The surface this nanobody covers on 3-methyl-2-oxobutanoate hydroxymethyltransferase from Siphonobacter is built from several strands, one side of a helix and the neighbouring loops. It offers a mix of hydrophobic, polar and charged side chains.

The target sequence: MKKIVLTSVLGLSIFSVQAQQTEESAIRAVVDRLFEGMAKKDTNLVRSVFHPSARLQSAFVNRQGQPLLLSQSIDAFVKAIGSIPSDTNIEERLTSCEIRVDDRLATAWAFYEFYANKESSHKGVDAFQFYKTDQGWKIIQLSDTRRK

The starting nanobody: QVQLVESGGGLVQAGGSLRLSCAASGLTFGNYVFAWFRRAPGKEREFVAAISWSDGDTYYADSVKGRFTISRDHAKNTVSLQMNSLRPEDTAVYYCAAILLFLATDDTAPSSWFYWGQGTRVTVSA

Structure prediction before any mutation:
Amino acid sequence: MKKIVLTSVLGLSIFSVQAQQTEESAIRAVVDRLFEGMAKKDTNLVRSVFHPSARLQSAFVNRQGQPLLLSQSIDAFVKAIGSIPSDTNIEERLTSCEIRVDDRLATAWAFYEFYANKESSHKGVDAFQFYKTDQGWKIIQLSDTRRK
Amino acid sequence: QVQLVESGGGLVQAGGSLRLSCAASGLTFGNYVFAWFRRAPGKEREFVAAISWSDGDTYYADSVKGRFTISRDHAKNTVSLQMNSLRPEDTAVYYCAAILLFLATDDTAPSSWFYWGQGTRVTVSA
Repeated sequence: MKKIVLTSVLGLSIFSVQAQQTEESAIRAVVDRLFEGMAKKDTNLVRSVFHPSARLQSAFVNRQGQPLLLSQSIDAFVKAIGSIPSDTNIEERLTSCEIRVDDRLATAWAFYEFYANKESSHKGVDAFQFYKTDQGWKIIQLSDTRRK
Repeated sequence: QVQLVESGGGLVQAGGSLRLSCAASGLTFGNYVFAWFRRAPGKEREFVAAISWSDGDTYYADSVKGRFTISRDHAKNTVSLQMNSLRPEDTAVYYCAAILLFLATDDTAPSSWFYWGQGTRVTVSA
């Protein structure tokens, strides 16, 4: 009978943590590129972070107290970003970002604050799902909440 | 390029009615929330009413609720404000504004709105 050496088990554990941190950094870079593309109104950059099948949703309560789930296509979102006047500043900042990875799927639960013309506009959570393609991680779902 | 153009302003006696219209171009309407703001002489812009183009959800300032109606017309691609039971304190320049739906909140501050028309004057005489 062959005995398993304890040192081999410890080496695999350390390697697995480093690999997960590398994937988390790559996923965070995708989120950062989305926000850069939005701030620059760079429609090619914004489109590049999404998988073609991606869906955008917003979950919030309207002014009448009705719960809404709004859906938007990537094409509509990209067109909307490109339509923002050049003198209108937008910026999204994360206050935290929790990333989980399993194989070719990842999620991020990110608290954000949104700024319009350098003033705080709203905040909430961005709930991301990512799929790892041969060309790297792409967003396949982005849902958000919104509050003052 | 997004442009908003208001029309329908004028002089009206107290108790009367007036209908404002906002024509928009250079946008995909379903992606936007539209609003009316007003600026009385010597005052800051204040929120009047809003409508989401896609679902028709509406919201009104307390000062106009029950007297004013915001509506949308898909055939004409316009947003309108029907103003009934007008009072002298409704005298103002009225502005059409718009924001992308994915940025829309319940915030009524003018700085939260991206696109603005040039305004149309409404004068309500005693």

All structures and binding changes here are computed predictions, not lab measurements. Residues are numbered sequentially along each chain, without an antibody scheme, and both chains happen to have a Phe114.

Most of the starting contacts come from the binder's CDR3 loop. Each candidate mutates the template, meaning the best design so far.

With Leu100Phe, Leu101Asp and Phe114Ser, the modelled complex seems more loosely bound. In the template, these CDR3 residues all make hydrophobic contacts: Leu100 with target Ala80 and Ile84, Leu101 with Leu70, and Phe114 with Thr88, Ile90 and Ala116. The candidate cannot be placed reliably. Lost packing is a plausible cause, though no single mutation can be blamed.

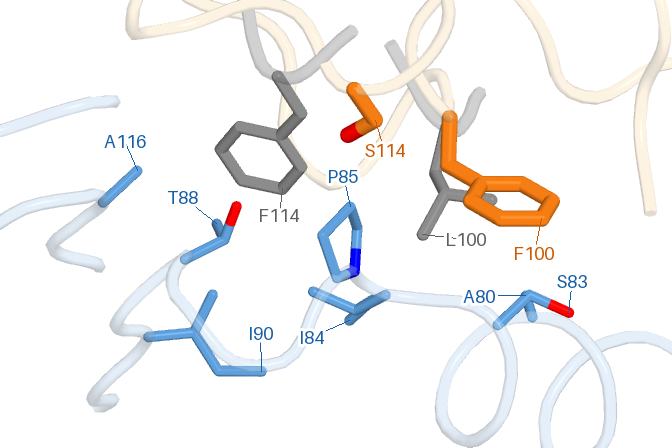
Phe114Ser and Leu100Phe near target Ala80, Ile84, Thr88 and Ile90, with old side chains gray, new ones orange and target residues blue. Here and below, any dashes link polar atoms that lie close in one sampled model; the text goes by what most predictions agree on, which may be fewer bonds.

Combining Ala109Arg, Ser111Ala and Ser112His is likely a large improvement. Positions 109 and 112 start with no steady contact. Now Arg109 forms a salt bridge with target Glu119 and a hydrogen bond to the Ser120 backbone, while His112 hydrogen-bonds to Glu119 and lies against Ala116 and Ser121. Ala111 trades serine's bond to Glu119 for packing there and a backbone bond to target Asn117. Surrounding the glutamate with partners probably outweighs a lost bond between binder Asp106 and target Arg63. All three mutations enter the template.

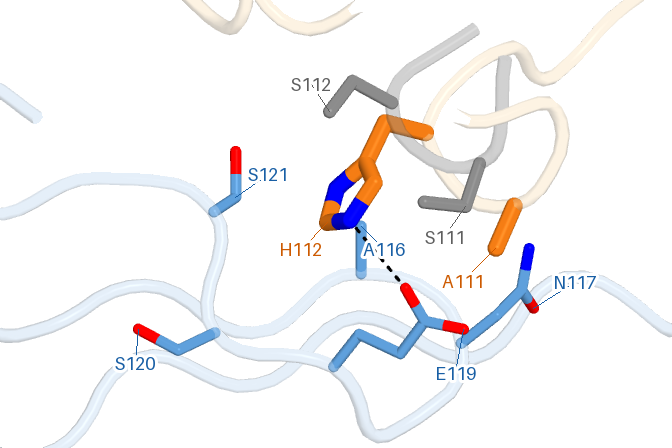
Ser111Ala and Ser112His beside target Ala116, Asn117, Glu119, Ser120 and Ser121.

Phe114Leu weakens predicted binding to the target. Leucine keeps the contacts with target Ile84, Thr88 and Ile90 but misses Ala116, and binder Tyr115 loses its hydrogen bond to Ser83. The smaller side chain seems to fill this hydrophobic patch less well.

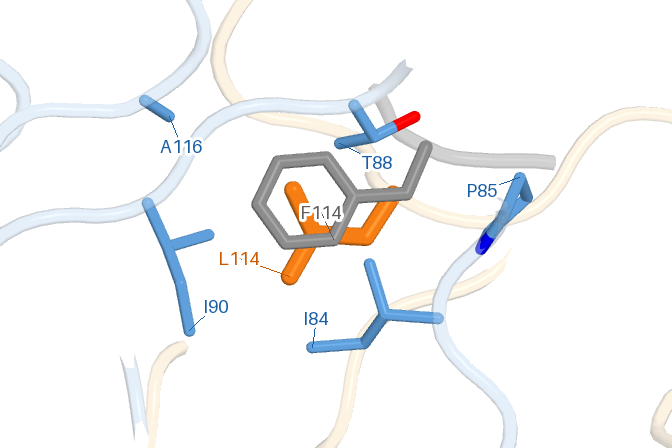
Phe114Leu among target Ile84, Thr88, Ile90 and Ala116.

Phe114Asp in the binder is expected to lower affinity sharply. The nanobody adopts a different pose, with Asp114 against target Arg63 and away from the Ile84 and Ile90 patch. Burying a carboxylate among those side chains would presumably cost too much, since it must shed water with no opposite charge to compensate.

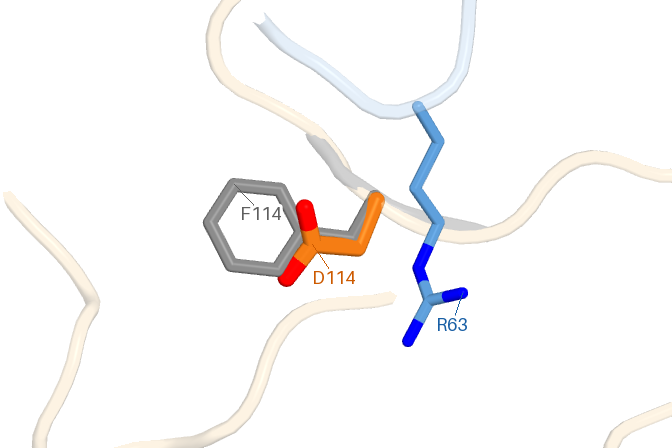
Phe114Asp near target Arg63, with the old binder laid onto the new pose.

For Thr58Phe, Leu103Tyr and Arg109Asn, the computed verdict is a loss. Position 58, in CDR2, only grazes the target either way. Tyr103 keeps leucine's contact with target Phe114 and adds Met38 and Ile81. Asn109, however, offers target Glu119 a neutral hydrogen bond in place of the salt bridge, and binder Ala111 no longer rests on that glutamate. The looser hold there may outweigh the added packing.

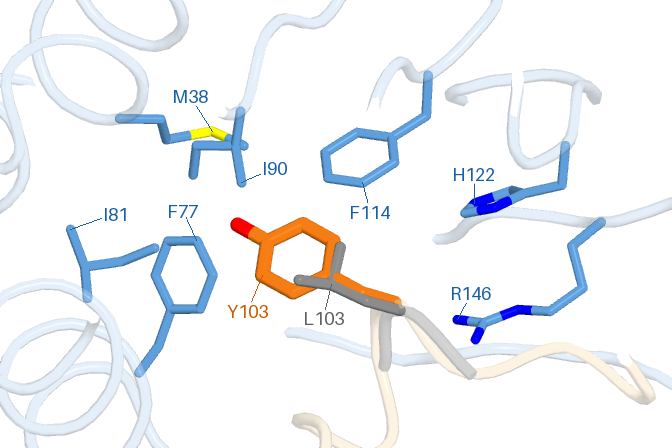
Leu103Tyr among target Met38, Phe77, Ile81 and Phe114.

The candidate carrying Asp55Thr, Ala104Trp and Arg109His is predicted to bind less strongly than the template. Thr55 gives up faint contacts with target Asn62 and Leu68, and Trp104 simply keeps alanine's backbone bond to Arg146. His109, shorter than arginine and mostly uncharged, only brushes target Glu119. The lost salt bridge is again a suspect, although it is not tested alone.

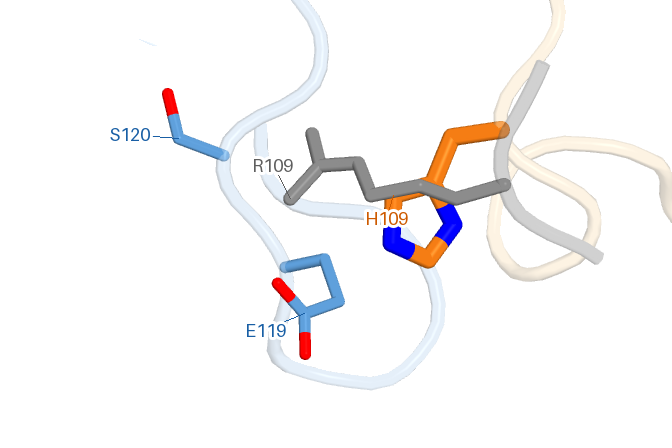
Arg109His beside target Glu119 and Ser120.

With Tyr59Phe, Leu100Ile and Phe114Tyr, the modelled complex seems far more loosely bound. Phe59 still leans on target Arg63, Ile100 exchanges Ile84 for Phe77 while keeping Ala80, and Tyr114 has the same neighbours as phenylalanine. Elsewhere, binder Ala111 slips off Glu119 and Asp106 regains its bond to Arg63. A hydroxyl may be unwelcome in the hydrophobic patch, but the contacts do not explain so large a drop.

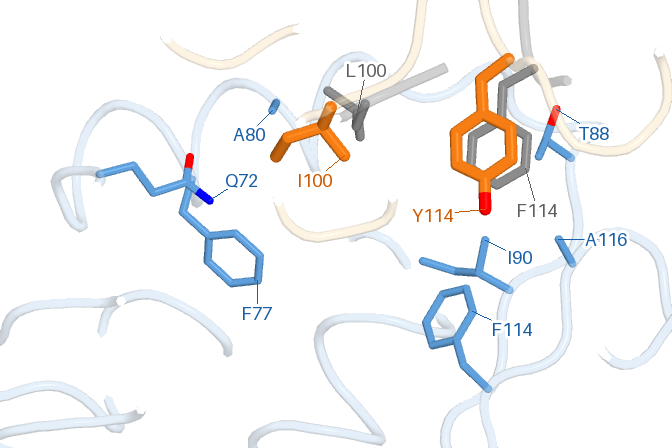
Phe114Tyr and Leu100Ile near target Phe77, Ala80, Thr88, Ile90 and Ala116.

Phe114Lys is likely a major setback. The ring that sits among target Ile84, Thr88, Ile90 and Ala116 is gone, and no dependable binding arrangement emerges. Taken with the aspartate result, this suggests the patch rejects charge of either sign.

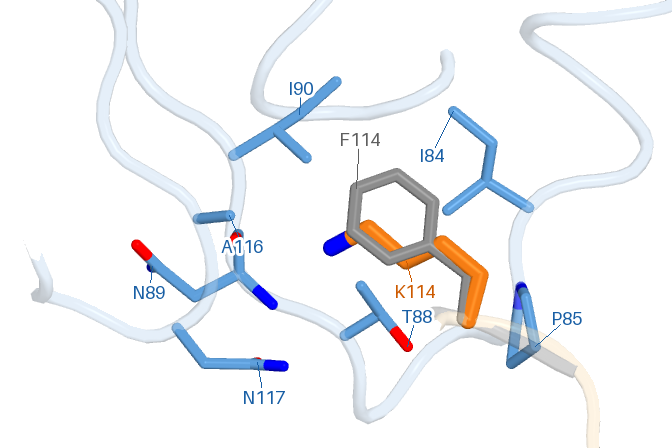
Phe114Lys laid onto the earlier design's pose, near target Ile84, Thr88, Ile90 and Ala116.

Leu100Asp strengthens predicted binding. Leucine lies against Ala80 and Ile84 of the target, whereas aspartate only skims Gln72 and Ala80. Meanwhile binder Leu103 gains contacts with Phe77, Ala80 and Ile81 on the target helix, although some packing against Leu70, Arg63 and Ala116 is lost elsewhere. The benefit therefore looks indirect, perhaps because CDR3 can settle differently against the helix. Asp100 joins the template.

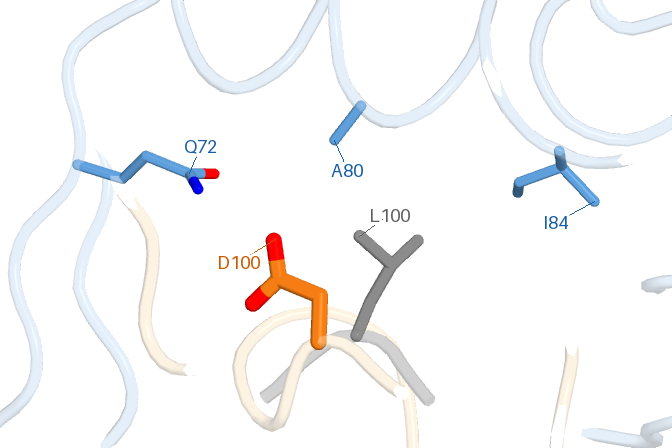
Leu100Asp beside target Gln72, Ala80 and Ile84.

Phe114Glu is expected to lower affinity for the target greatly. In the new template, the binder's ring touches Ile84, Thr88, Ile90 and the target's own Phe114. With glutamate the nanobody has no trustworthy placement, which again fits a patch that disfavors charge.

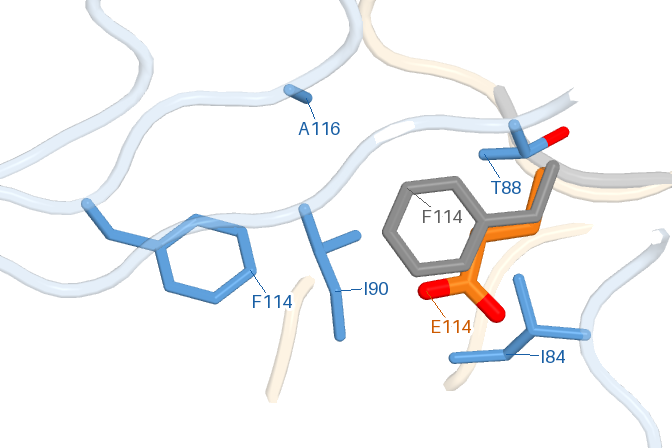
Phe114Glu laid onto the earlier design's pose, near target Ile84, Thr88, Ile90 and Phe114.

The computed verdict on Leu101Glu is a loss. The backbone bond to target Arg146 survives, but leucine's contact with Phe60 disappears, as does packing by other CDR3 residues against target Ile81 and Phe114. A carboxylate is probably a poor partner for the Phe60 ring.

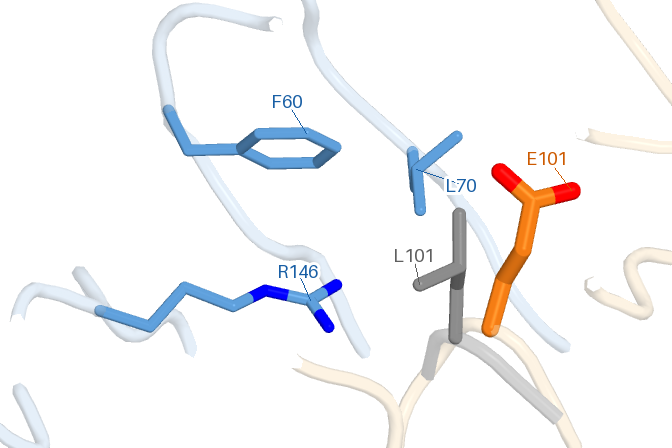
Leu101Glu near target Phe60, Leu70 and Arg146.

The Leu101Tyr candidate is predicted to bind about as strongly as the template. Tyrosine preserves both the contact with target Phe60 and the bond to Arg146, and it also reaches Leu70. Its ring apparently supplies the nonpolar surface that glutamate lacks, but the extra contact brings no clear benefit, so Leu101 stays.

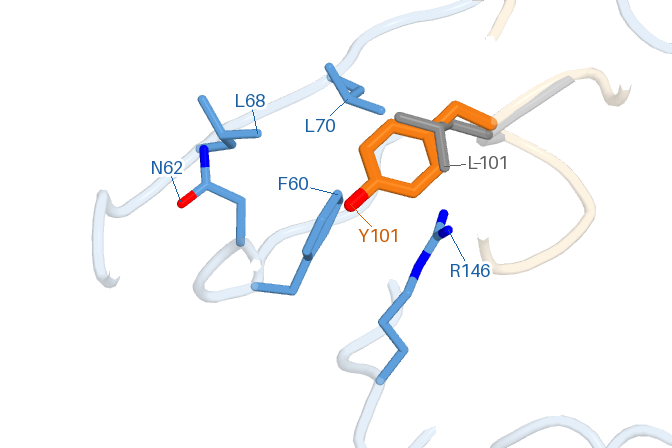
Leu101Tyr near target Phe60, Leu70 and Arg146.

With Phe102Val, the modelled complex seems less tightly bound. Phenylalanine spreads across the target's strands, touching Leu56, Gln57, Ser58, Leu70, Ser71 and Gln72, as well as Phe77 on the helix. Valine retains only Gln72 and Phe77, and the backbone bond to Arg146 goes too. It is hydrophobic, but seems too small for the space.

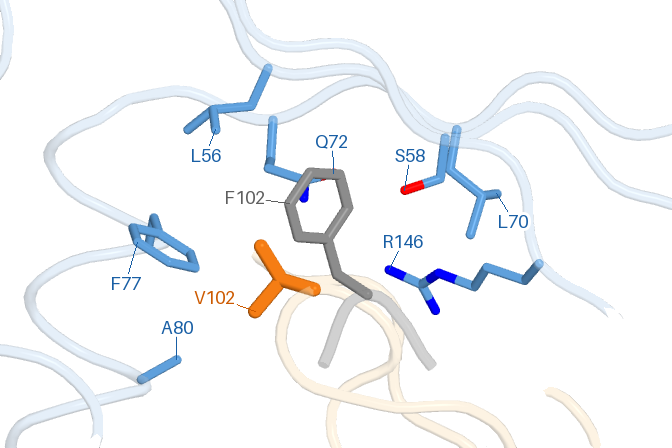
Phe102Val among target Leu56, Ser58, Leu70, Gln72, Phe77 and Arg146.

Thr28Glu is likely a wash. This CDR1 position goes from a glancing contact with target Lys79 to a salt bridge. Charge pairs at the edge of an interface often earn little because water already satisfies both partners, which may be the case here. The template keeps Thr28.

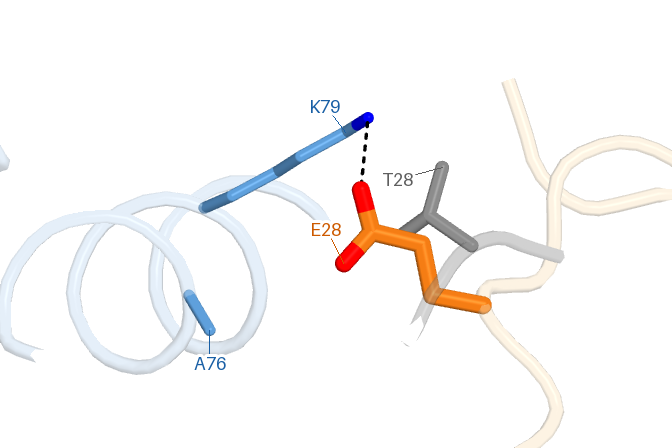
Thr28Glu beside target Ala76 and Lys79.

His112Trp greatly weakens predicted binding. Tryptophan rests against target Ala116 and Ser121 but loses histidine's hydrogen bond and packing with Glu119. Binder Leu103 also leaves Phe77 and Ile81, and new CDR2 contacts with target Asn62 and Arg63 do not make up the difference. The larger ring may push CDR3 out of position.

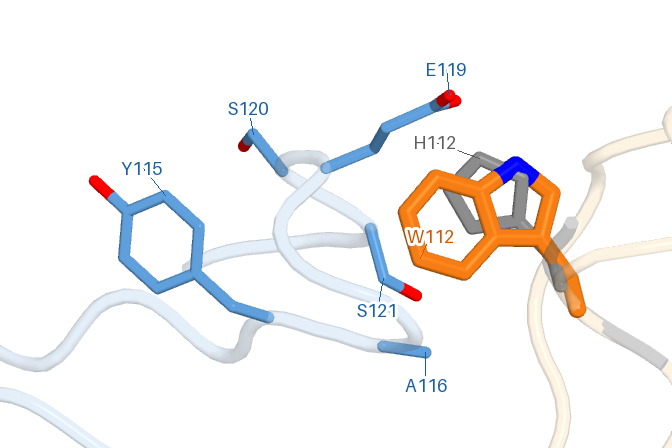
His112Trp beside target Ala116, Glu119, Ser120 and Ser121.

Together, Ala104Tyr, Thr105Gln and His112Asp are expected to lower affinity steeply. Tyr104 keeps the backbone bond to target Arg146, and Gln105 adds Lys148 to threonine's contact with His122. Asp112 hydrogen-bonds to target Ser121 but lets go of Glu119, while binder Leu103 loses its helix contacts. Repulsion between Asp112 and Glu119 is plausible, though the other mutations may contribute.

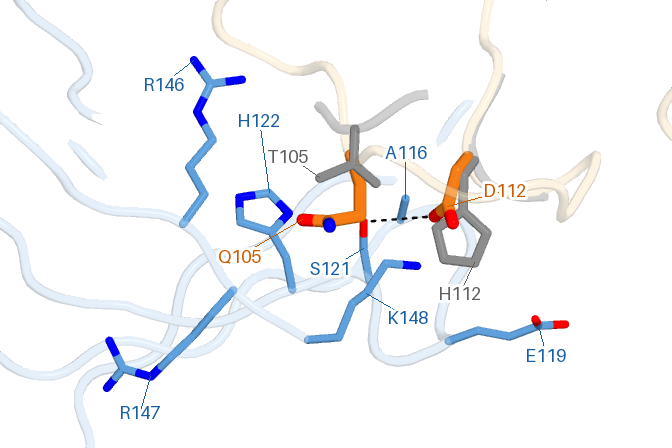
Thr105Gln and His112Asp near target Glu119, Ser121, His122 and Lys148.

The best design overall carries Leu100Asp, Ala109Arg, Ser111Ala and Ser112His. It is predicted to bind far better than the start, with moderate confidence in the modelled interface.

Its sequence: QVQLVESGGGLVQAGGSLRLSCAASGLTFGNYVFAWFRRAPGKEREFVAAISWSDGDTYYADSVKGRFTISRDHAKNTVSLQMNSLRPEDTAVYYCAAIDLFLATDDTRPAHWFYWGQGTRVTVSA

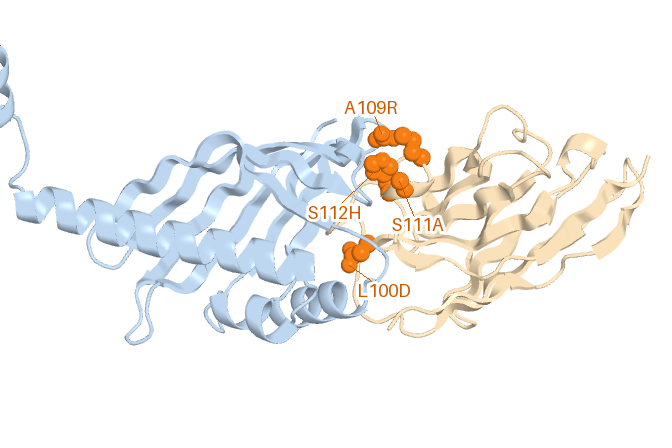
The final complex, with the target pale blue, the binder pale orange and side chains that differ from the start as orange spheres.

For this target, the predictions favor a CDR3 anchored by two phenylalanines: binder Phe102 across the strands, and binder Phe114 in the patch around target Ile84 and Ile90. Leucine or tyrosine at 101 covers target Phe60, Leu103 lies on the helix, and the loop's backbone hydrogen-bonds to Arg146. At 100, aspartate is preferred to leucine despite touching less. Target Glu119 calls for positive charge and hydrogen bond donors, supplied by Arg109 and His112 in a group with Ala111.

The predictions argue against shrinking either phenylalanine, placing a charge at 114 or a glutamate at 101, and making substitutions that loosen the hold on Glu119, such as tryptophan at 112.